A tryptophan on a beta strand is the most distinctive residue of this site on a bacterial addiction module toxin of the HicA family. The binder is an antibody Fv.

Target: MHKLKPLKPEKIVGALKKLGFTLVRQSGSHAVYRHSDGRWTTVSIHKGKDVSKGVLRKILKDVGLNMEGFKKYL

Starting design: VH: EVQLVESGGGLVQPGGSLRLSCAASGFTISDYEMHWVRQAPGKGLEWVASINPEEGLTSYADSVKGRFTISADTSKNTAYLQMNSLRAEDTAVYYCARGGQKGVPKAGGFAYWGQGTLVTVSS VL: DIQMTQSPSSLSASVGDRVTITCRASQSISNFLAWYQQKPGKAPKLLIYSASSLASGVPSRFSGSRSGTDFTLTISSLQPEDFATYYCQQSKRDPLTFGQGTKVEIK

This is the structural model for those sequences.
Amino acid sequence: MHKLKPLKPEKIVGALKKLGFTLVRQSGSHAVYRHSDGRWTTVSIHKGKDVSKGVLRKILKDVGLNMEGFKKYL
Amino acid sequence: EVQLVESGGGLVQPGGSLRLSCAASGFTISDYEMHWVRQAPGKGLEWVASINPEEGLTSYADSVKGRFTISADTSKNTAYLQMNSLRAEDTAVYYCARGGQKGVPKAGGFAYWGQGTLVTVSS
Amino acid sequence: DIQMTQSPSSLSASVGDRVTITCRASQSISNFLAWYQQKPGKAPKLLIYSASSLASGVPSRFSGSRSGTDFTLTISSLQPEDFATYYCQQSKRDPLTFGQGTKVEIK
């Protein structure tokens, strides 16, 4: 297991979909993803830019996973 | 105790405006998605609008787009529905409902609703 | 937009009956479906979320199931307090949509 490299938004969205989250609305670069169990997260989609570590940690908290668990969906 | 209390309903003429309030207690509205759902007399439920507290992302039913605005004021722990250009078909009981929360599974669906406030649009 | 079609519109039943209500989505919604009970003059009450998950405080005689885009609410043994109108709601994608409702009446 190695530390996560910078991730593109597409990788994070792919992982969210595998975790059962779906895109429910989007405005500009901001999107809301929802799980049927009531969890949600927002993702800022900036074309061509890696997602910062701070944004990634926020998403992990929102979906209830640590980095080790999240890697399995990348 | 979680409570939602709607207010601001009443009688209004077509083309008029009303602002509905949904005062929340027992939880912080900035942690949850909030929704407005309406029910015309003798009819079924119709979703109206939603607001996500992160980034203030909103969505609306086609029947109200451009006329209604959902918002939230975290300092007052209150959600709002500004209704402009009202039409007779907007006559309904308006409910606010609490949606889901980040990081908390087993909170799907709208588990908490207000009592509703009646809006009557009539000449 | 995702259309939710409920059937039947109404039914008559006796206490103790097994009651089944169906909701069909016009496209795949996975398990993004909730069921609500509403009594006259009251706000809706959540029964089921995620198609089959029982909401807190809801009696175990209520259950939900999914087969593809067909969703079923079952009341295994109808009680006097269960005479109400029932709605399904999809939450897969905005705009959120409800079924038309099913009124369960005393026979």

Structures and binding outcomes here are all computed, and none has been tested experimentally. Numbering runs sequentially along each chain rather than by an antibody scheme. Binder residues are marked heavy or light, and unmarked residues belong to the target. Each trial is built on and compared with the best design so far, and its edits are dropped unless noted.

## Trial 1

Q: Heavy N52 in CDR-H2 rests against V32 and W40, and light K92 in CDR-L3 against T22. Does heavy N52W + light K92L leave predicted binding better or worse?

A: Far worse. The complex cannot be modelled reliably. Tryptophan may be too large to fit beside W40, but either edit could be responsible.

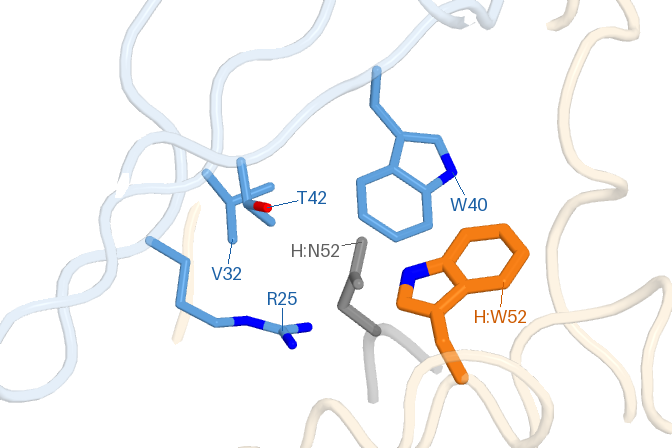
Heavy N52W near R25, V32, W40 and T42, with the old side chain gray, the new one orange and target residues blue. The close-ups each come from a single predicted structure, whose polar contacts are dashed; the text goes by what most predictions agree on, which may be fewer bonds.

## Trial 2

Q: Light S50 in CDR-L2 hydrogen-bonds to the side chain and backbone of S36, in a target loop. Is the light S50L variant predicted to hold on more tightly?

A: Seemingly not; its grip loosens greatly, and its placement becomes uncertain. Leucine has no hydroxyl and needs more room, so this spot probably suits a small polar side chain.

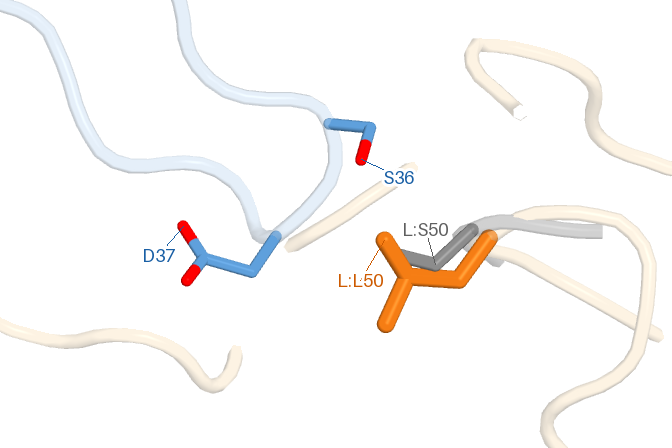
Light S50L beside S36 and D37.

## Trial 3

Q: Heavy G108 in CDR-H3 makes a backbone-to-backbone hydrogen bond with D37, and light K92 touches T22. Does heavy G108H + light K92Q enhance predicted affinity?

A: No, it is greatly diminished, with no dependable binding geometry. Histidine may crowd a close backbone approach, though the light chain edit could also contribute.

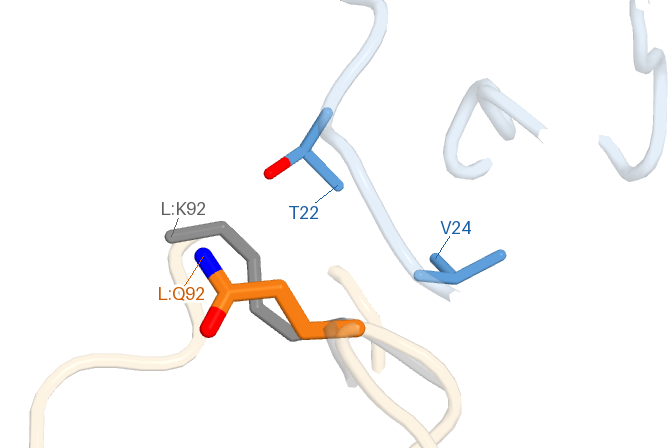
Light K92Q near T22 and V24.

## Trial 4

Q: Heavy G103 in CDR-H3 bonds through its backbone to that of D62, on a target helix. What does heavy G103Y do to predicted affinity?

A: It leaves it about the same. Tyrosine lies against K61 and D62 without the backbone bond, while heavy Q101 gains a backbone bond with W40. The gains and the loss may cancel.

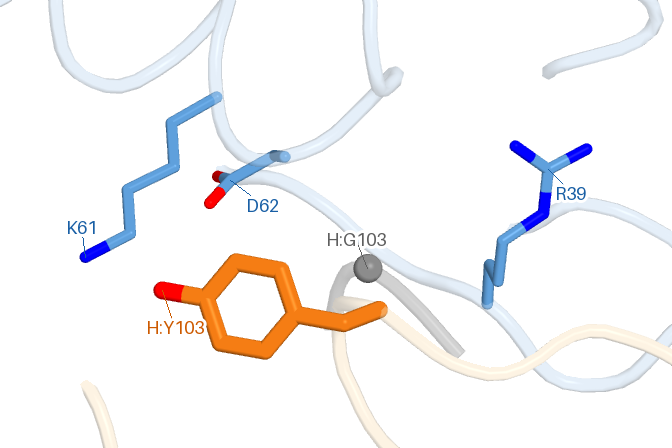
Heavy G103Y near R39, K61 and D62.

## Trial 5

Q: Heavy E55 in CDR-H2 touches H30. In CDR-H3, the backbones of heavy G100 and heavy Q101 hydrogen-bond to W40 and G38, respectively. Does heavy E55D + G100P + Q101R make a better or worse predicted binder?

A: A much worse one, with no settled position on the target. Proline is a plausible cause, since it restricts the backbone and removes an amide hydrogen, but no edit is isolated.

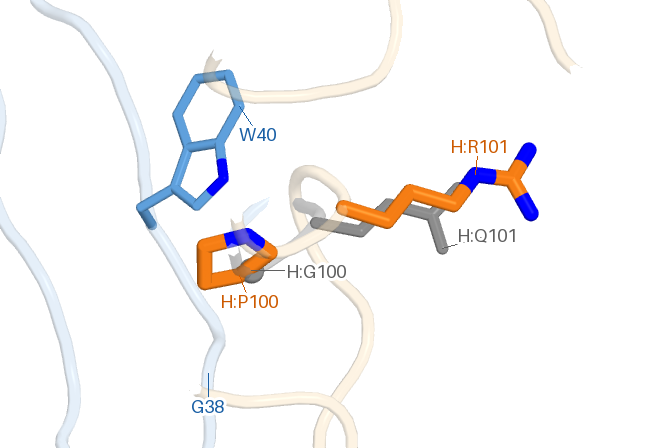
Heavy G100P + Q101R near G38 and W40.

## Trial 6

Q: Heavy E33 in CDR-H1 forms salt bridges with R25 and R34 and touches W40. Heavy N52 meets V32 and W40, and light F32 in CDR-L1 covers T22, R34, H35 and S36. How does heavy E33Q + heavy N52T + light F32Y change predicted affinity?

A: It probably lowers it sharply, and the modelled complex is unreliable. Removing the negative charge between two arginines is a likely cost, though the other edits may matter too.

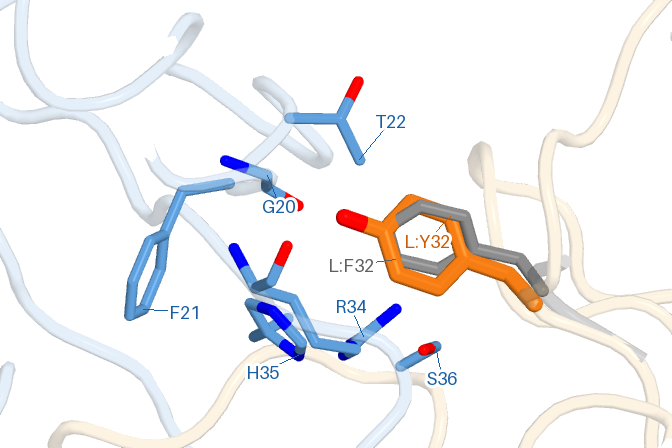
Light F32Y, laid onto the earlier design's pose, near T22, R34, H35 and S36.

## Trial 7

Q: The heavy G100 backbone bonds to W40, heavy P105 in CDR-H3 lies against D37 and R39, and light K92 touches T22. Is predicted binding better or worse with heavy G100Y + heavy P105H + light K92T?

A: Far worse. No trustworthy arrangement emerges. Replacing both glycine and proline could reshape CDR-H3, but the cause cannot be pinned to one edit.

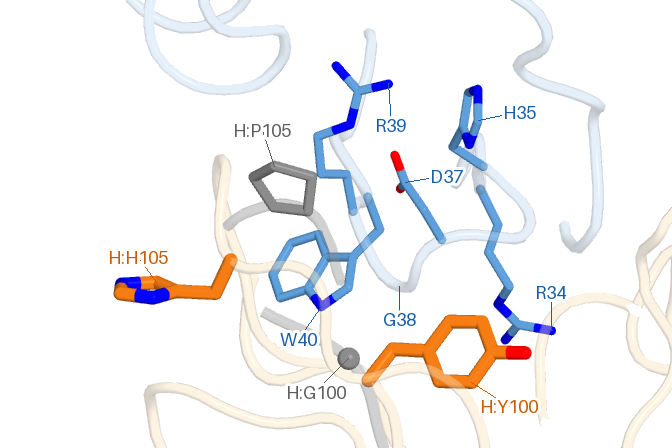
Heavy G100Y + P105H near D37, G38, R39 and W40.

## Trial 8

Q: Heavy P53 in CDR-H2 leans on W40. Is the heavy P53V variant predicted to grip more tightly?

A: Seemingly not; its grip loosens. Valine makes no lasting target contact. Heavy E54 loses W40 and T42, heavy E55 takes them up, and heavy N52 gains a hydrogen bond to R25. Proline's rigidity may help hold this loop in shape.

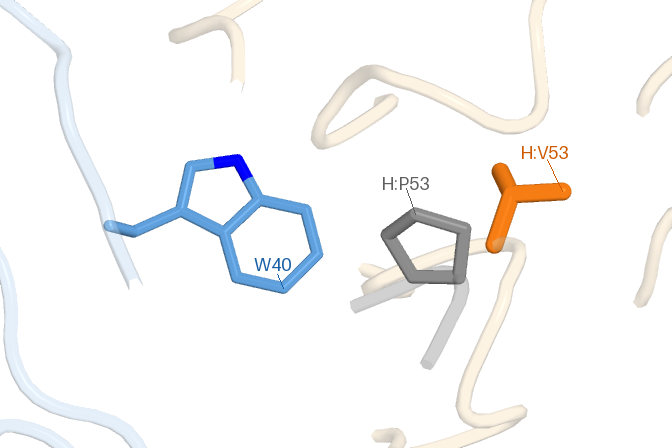
Heavy P53V beside W40.

## Trial 9

Q: Heavy G103 meets the helix through its backbone bond with D62. Does heavy G103N enhance predicted affinity?

A: Yes, and this becomes the best design so far. Asparagine keeps that bond, rests against D62 and hydrogen-bonds to the K61 backbone. Unlike tyrosine, it adds contact while preserving the original bond, which may explain the gain.

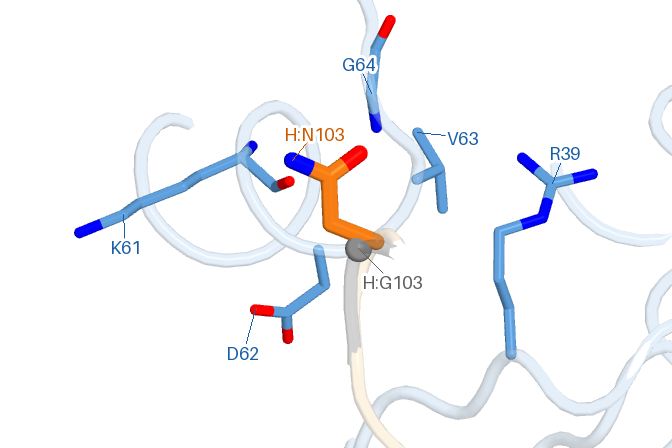
Heavy G103N near R39, K61 and D62.

## Trial 10

Q: Heavy K102 in CDR-H3 lies against W40 and forms a salt bridge with D62, although the similarly charged K58 is close. Light K92 touches T22. What does heavy K102G + light K92L do to predicted affinity?

A: It reduces it greatly, leaving the docking uncertain. Glycine offers neither lysine's long carbon chain nor its charge. However, light K92L also appears in the poor variant of trial 1, so either edit may be at fault.

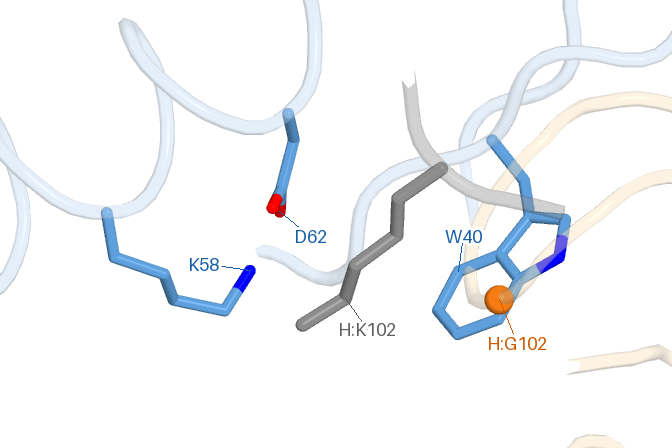
Heavy K102G, laid onto the earlier design's pose, near W40, K58 and D62.

## Trial 11

Q: Heavy L57 in CDR-H2 sits on the strand residues H30, A31 and V32. Does heavy L57Y give a better or worse predicted binder?

A: A much worse one. Tyrosine leaves that patch for R25. Heavy E55 loses H30, and the hydrogen bonds from heavy S59 to R25 and heavy N103 to K61 disappear. The ring seems too large for leucine's place.

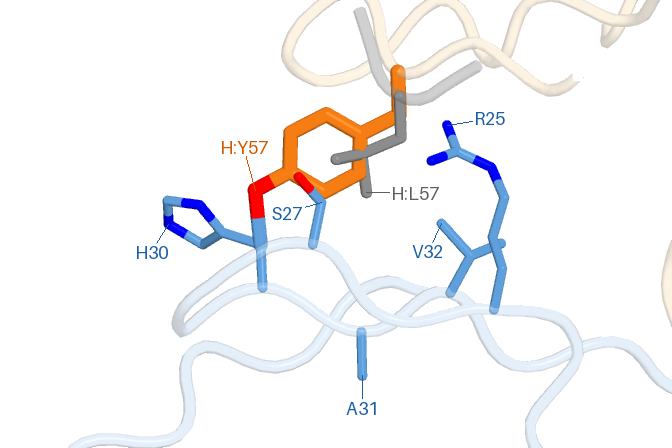
Heavy L57Y near R25, H30, A31 and V32.

## Trial 12

Q: Heavy N52 contacts V32 and W40, and the backbone of light S91 in CDR-L3 hydrogen-bonds to R34. How does heavy N52T + light S91N change predicted affinity?

A: It probably raises it, and both edits join the best design so far. Each new residue keeps its predecessor's contacts. Heavy E55 gains W40 and T42, and heavy L57 gains T42, while heavy P53 and heavy E54 leave W40 and the latter loses its bond to T42.

Threonine's methyl group may suit the nonpolar surface, but neither edit can take sole credit. A similar loop shift accompanies the loss in trial 8, so the shift alone does not explain the gain.

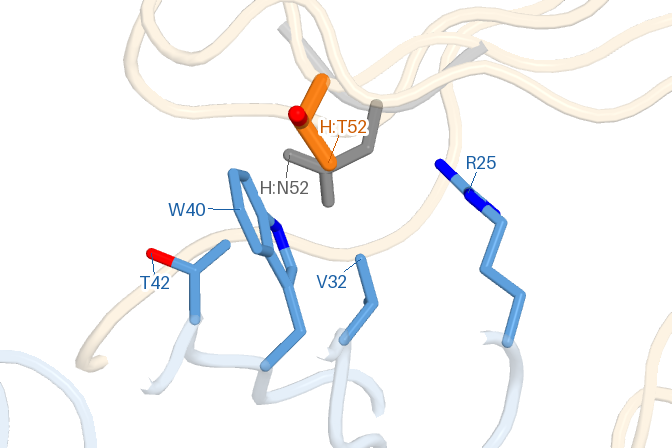
Heavy N52T near R25, V32, W40 and T42.

## Trial 13

Q: Heavy G108 bonds backbone to backbone with D37. Does heavy G108N leave predicted binding better or worse?

A: Far worse, with no reliable fit to the target. This single edit, consistent with trial 3, suggests that the position needs glycine's small size or backbone freedom.

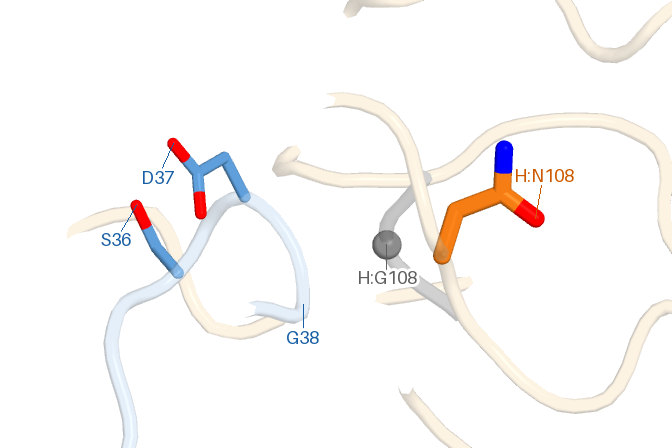
Heavy G108N near S36, D37 and G38.

## Trial 14

Q: Light F32 spreads across T22, R34, H35 and S36. Is the light F32T variant predicted to hold the target more tightly?

A: Seemingly not; its hold weakens. Threonine reaches only S36. Light S50 regains a bond to the S36 backbone, but that apparently cannot replace the ring's broad coverage.

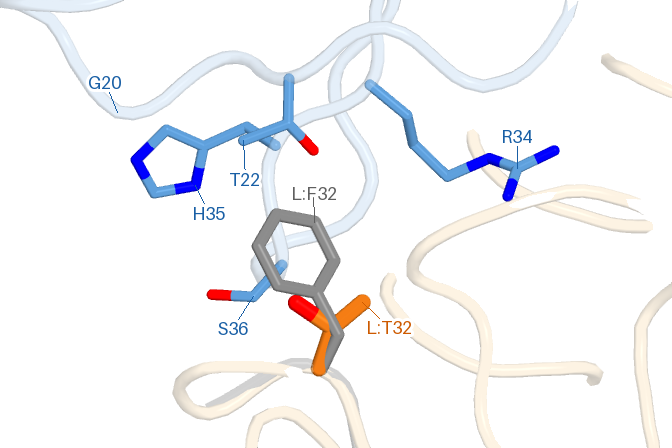
Light F32T near T22, R34, H35 and S36.

## Trial 15

Q: Heavy D31 in CDR-H1 grazes W40, heavy N103 now touches only D62 and keeps its backbone bond there, and light L96 in CDR-L3 brushes R34. Does heavy D31E + heavy N103R + light L96I enhance predicted affinity?

A: No, it is comparable. Heavy E31 stays marginal, light I96 settles against R34, and heavy R103 keeps the D62 contacts while reaching K61. Heavy S59 bonds to R25, and light D94 gains a salt bridge with R34 but loses its packing against V24. Repulsion between heavy R103 and K61 may offset the gains.

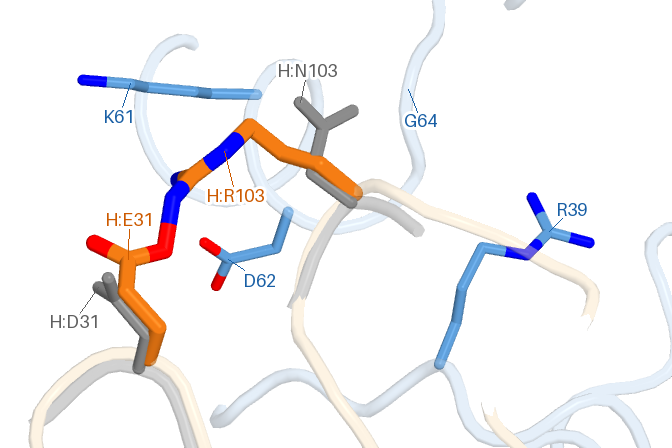
Heavy N103R + D31E, with R39, K61, D62 and G64 drawn.

## Trial 16

Q: Heavy D31 and heavy Y32 in CDR-H1 only skim W40. Light D94 in CDR-L3 lies against V24 and R25, with a backbone bond to the first and a salt bridge to the second. What does heavy D31Y + heavy Y32I + light D94W do to predicted affinity?

A: It reduces it greatly. Light W94 keeps the packing and backbone bond but cannot form the salt bridge. Heavy E33 also loses its bridge to R25, and heavy L57 its backbone bond there. Heavy I32 stays marginal.

New hydrogen bonds, including one from the heavy Y31 backbone to W40, do not compensate, nor does a restored bridge from heavy K102 to D62. Leaving R25 without acidic partners is a plausible cause, though no edit is isolated.

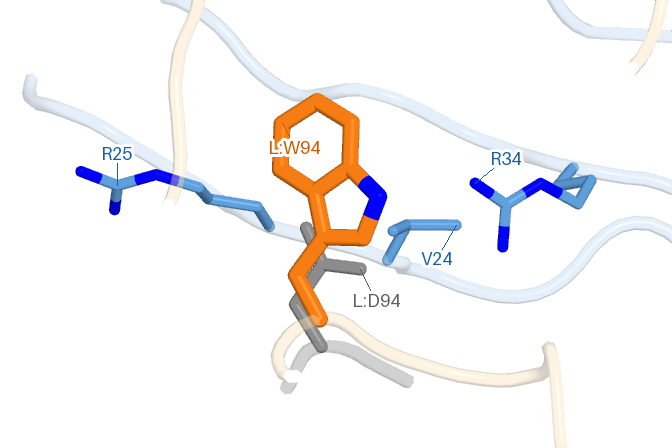
Light D94W near V24, R25 and R34.

## Trial 17

Q: Heavy S30 in CDR-H1 is at the fringe of W40, heavy K102 rests on W40 and D62 near K58, and light L96 grazes R34. Does heavy S30N + heavy K102T + light L96K make a better or worse predicted binder?

A: A much worse one, whose position on the target is unresolved. Threonine may be too short to span W40 and D62, and light K96 could repel R34.

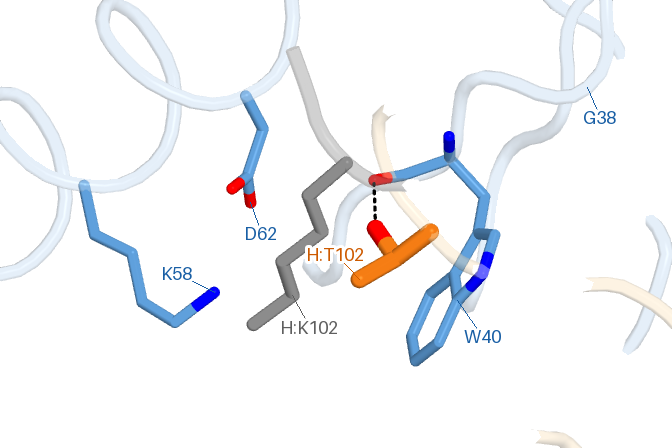
Heavy K102T near G38, W40, K58 and D62.

## Trial 18

Q: Heavy L57 touches H30, V32 and T42, and its backbone bonds to R25. Heavy Q101 and heavy N103 make backbone bonds with G38 and D62, respectively, and heavy N103 also rests on D62. How does heavy L57I + Q101R + N103G change predicted affinity?

A: It probably raises it, and all three edits are kept. Heavy I57 retains leucine's contacts and adds packing against R25, while heavy R101 and heavy G103 preserve their backbone bonds. Isoleucine's shape may fit better, but the credit cannot be divided. Asparagine at heavy 103 is evidently dispensable in this combination.

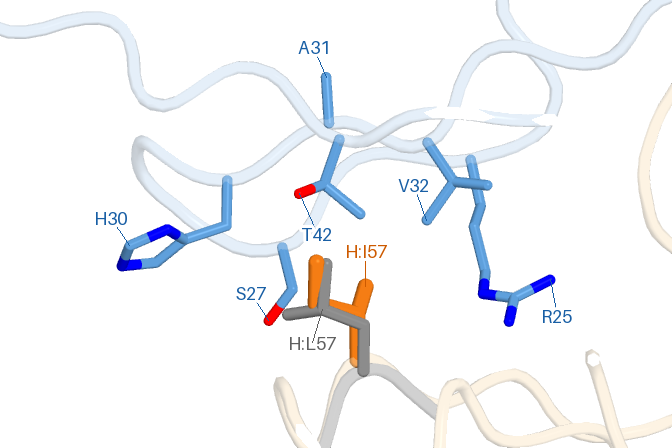
Heavy L57I near R25, H30, V32 and T42.

## What the target wants

The trial 18 design is the best overall, with a confidently modelled interface and far better predicted binding than the start. It carries heavy N52T + L57I + Q101R and light S91N, with heavy 103 back to glycine.

Final design: VH: EVQLVESGGGLVQPGGSLRLSCAASGFTISDYEMHWVRQAPGKGLEWVASITPEEGITSYADSVKGRFTISADTSKNTAYLQMNSLRAEDTAVYYCARGGRKGVPKAGGFAYWGQGTLVTVSS VL: DIQMTQSPSSLSASVGDRVTITCRASQSISNFLAWYQQKPGKAPKLLIYSASSLASGVPSRFSGSRSGTDFTLTISSLQPEDFATYYCQQNKRDPLTFGQGTKVEIK

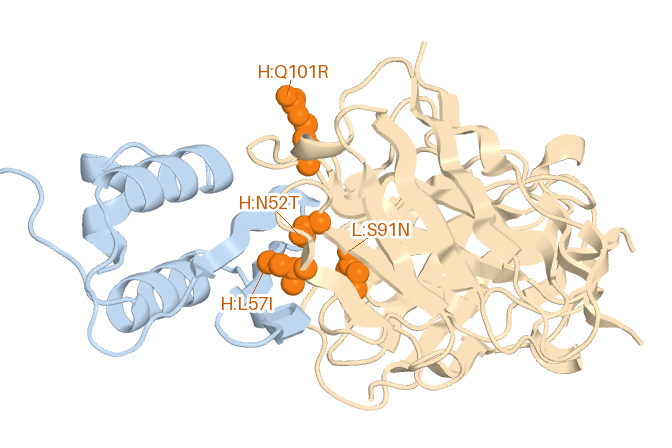
The whole final complex, with the target pale blue, the binder pale orange and side chains that differ from the start as orange spheres.

The predictions favor compact side chains on the strand surface around V32, W40 and T42: threonine at heavy 52 and a branched aliphatic residue at heavy 57, with proline kept at heavy 53. They also favor acids at heavy 33, facing R25 and R34, and light 94, facing R25, and a long lysine at heavy 102 across W40 and D62. Support for these charged residues comes only from combined edits.

CDR-H3 binds largely through its backbone, and the predictions favor keeping glycine at heavy 108 beside D37 and, less certainly, at heavy 100 beside W40. Heavy 103 tolerates varied side chains. On the light chain, they favor phenylalanine at 32 for its broad coverage and serine at 50 for bonding to S36. Light N91 bonds to R34 in the best design, and light K92 against T22 is prudent to keep, although it is never tested alone.

The changes to avoid, on these predictions, are large rings at heavy 57 and possibly heavy 52, added bulk at heavy 108, a greasy residue at light 50, a small one at light 32, and edits that leave R25 without an acidic partner.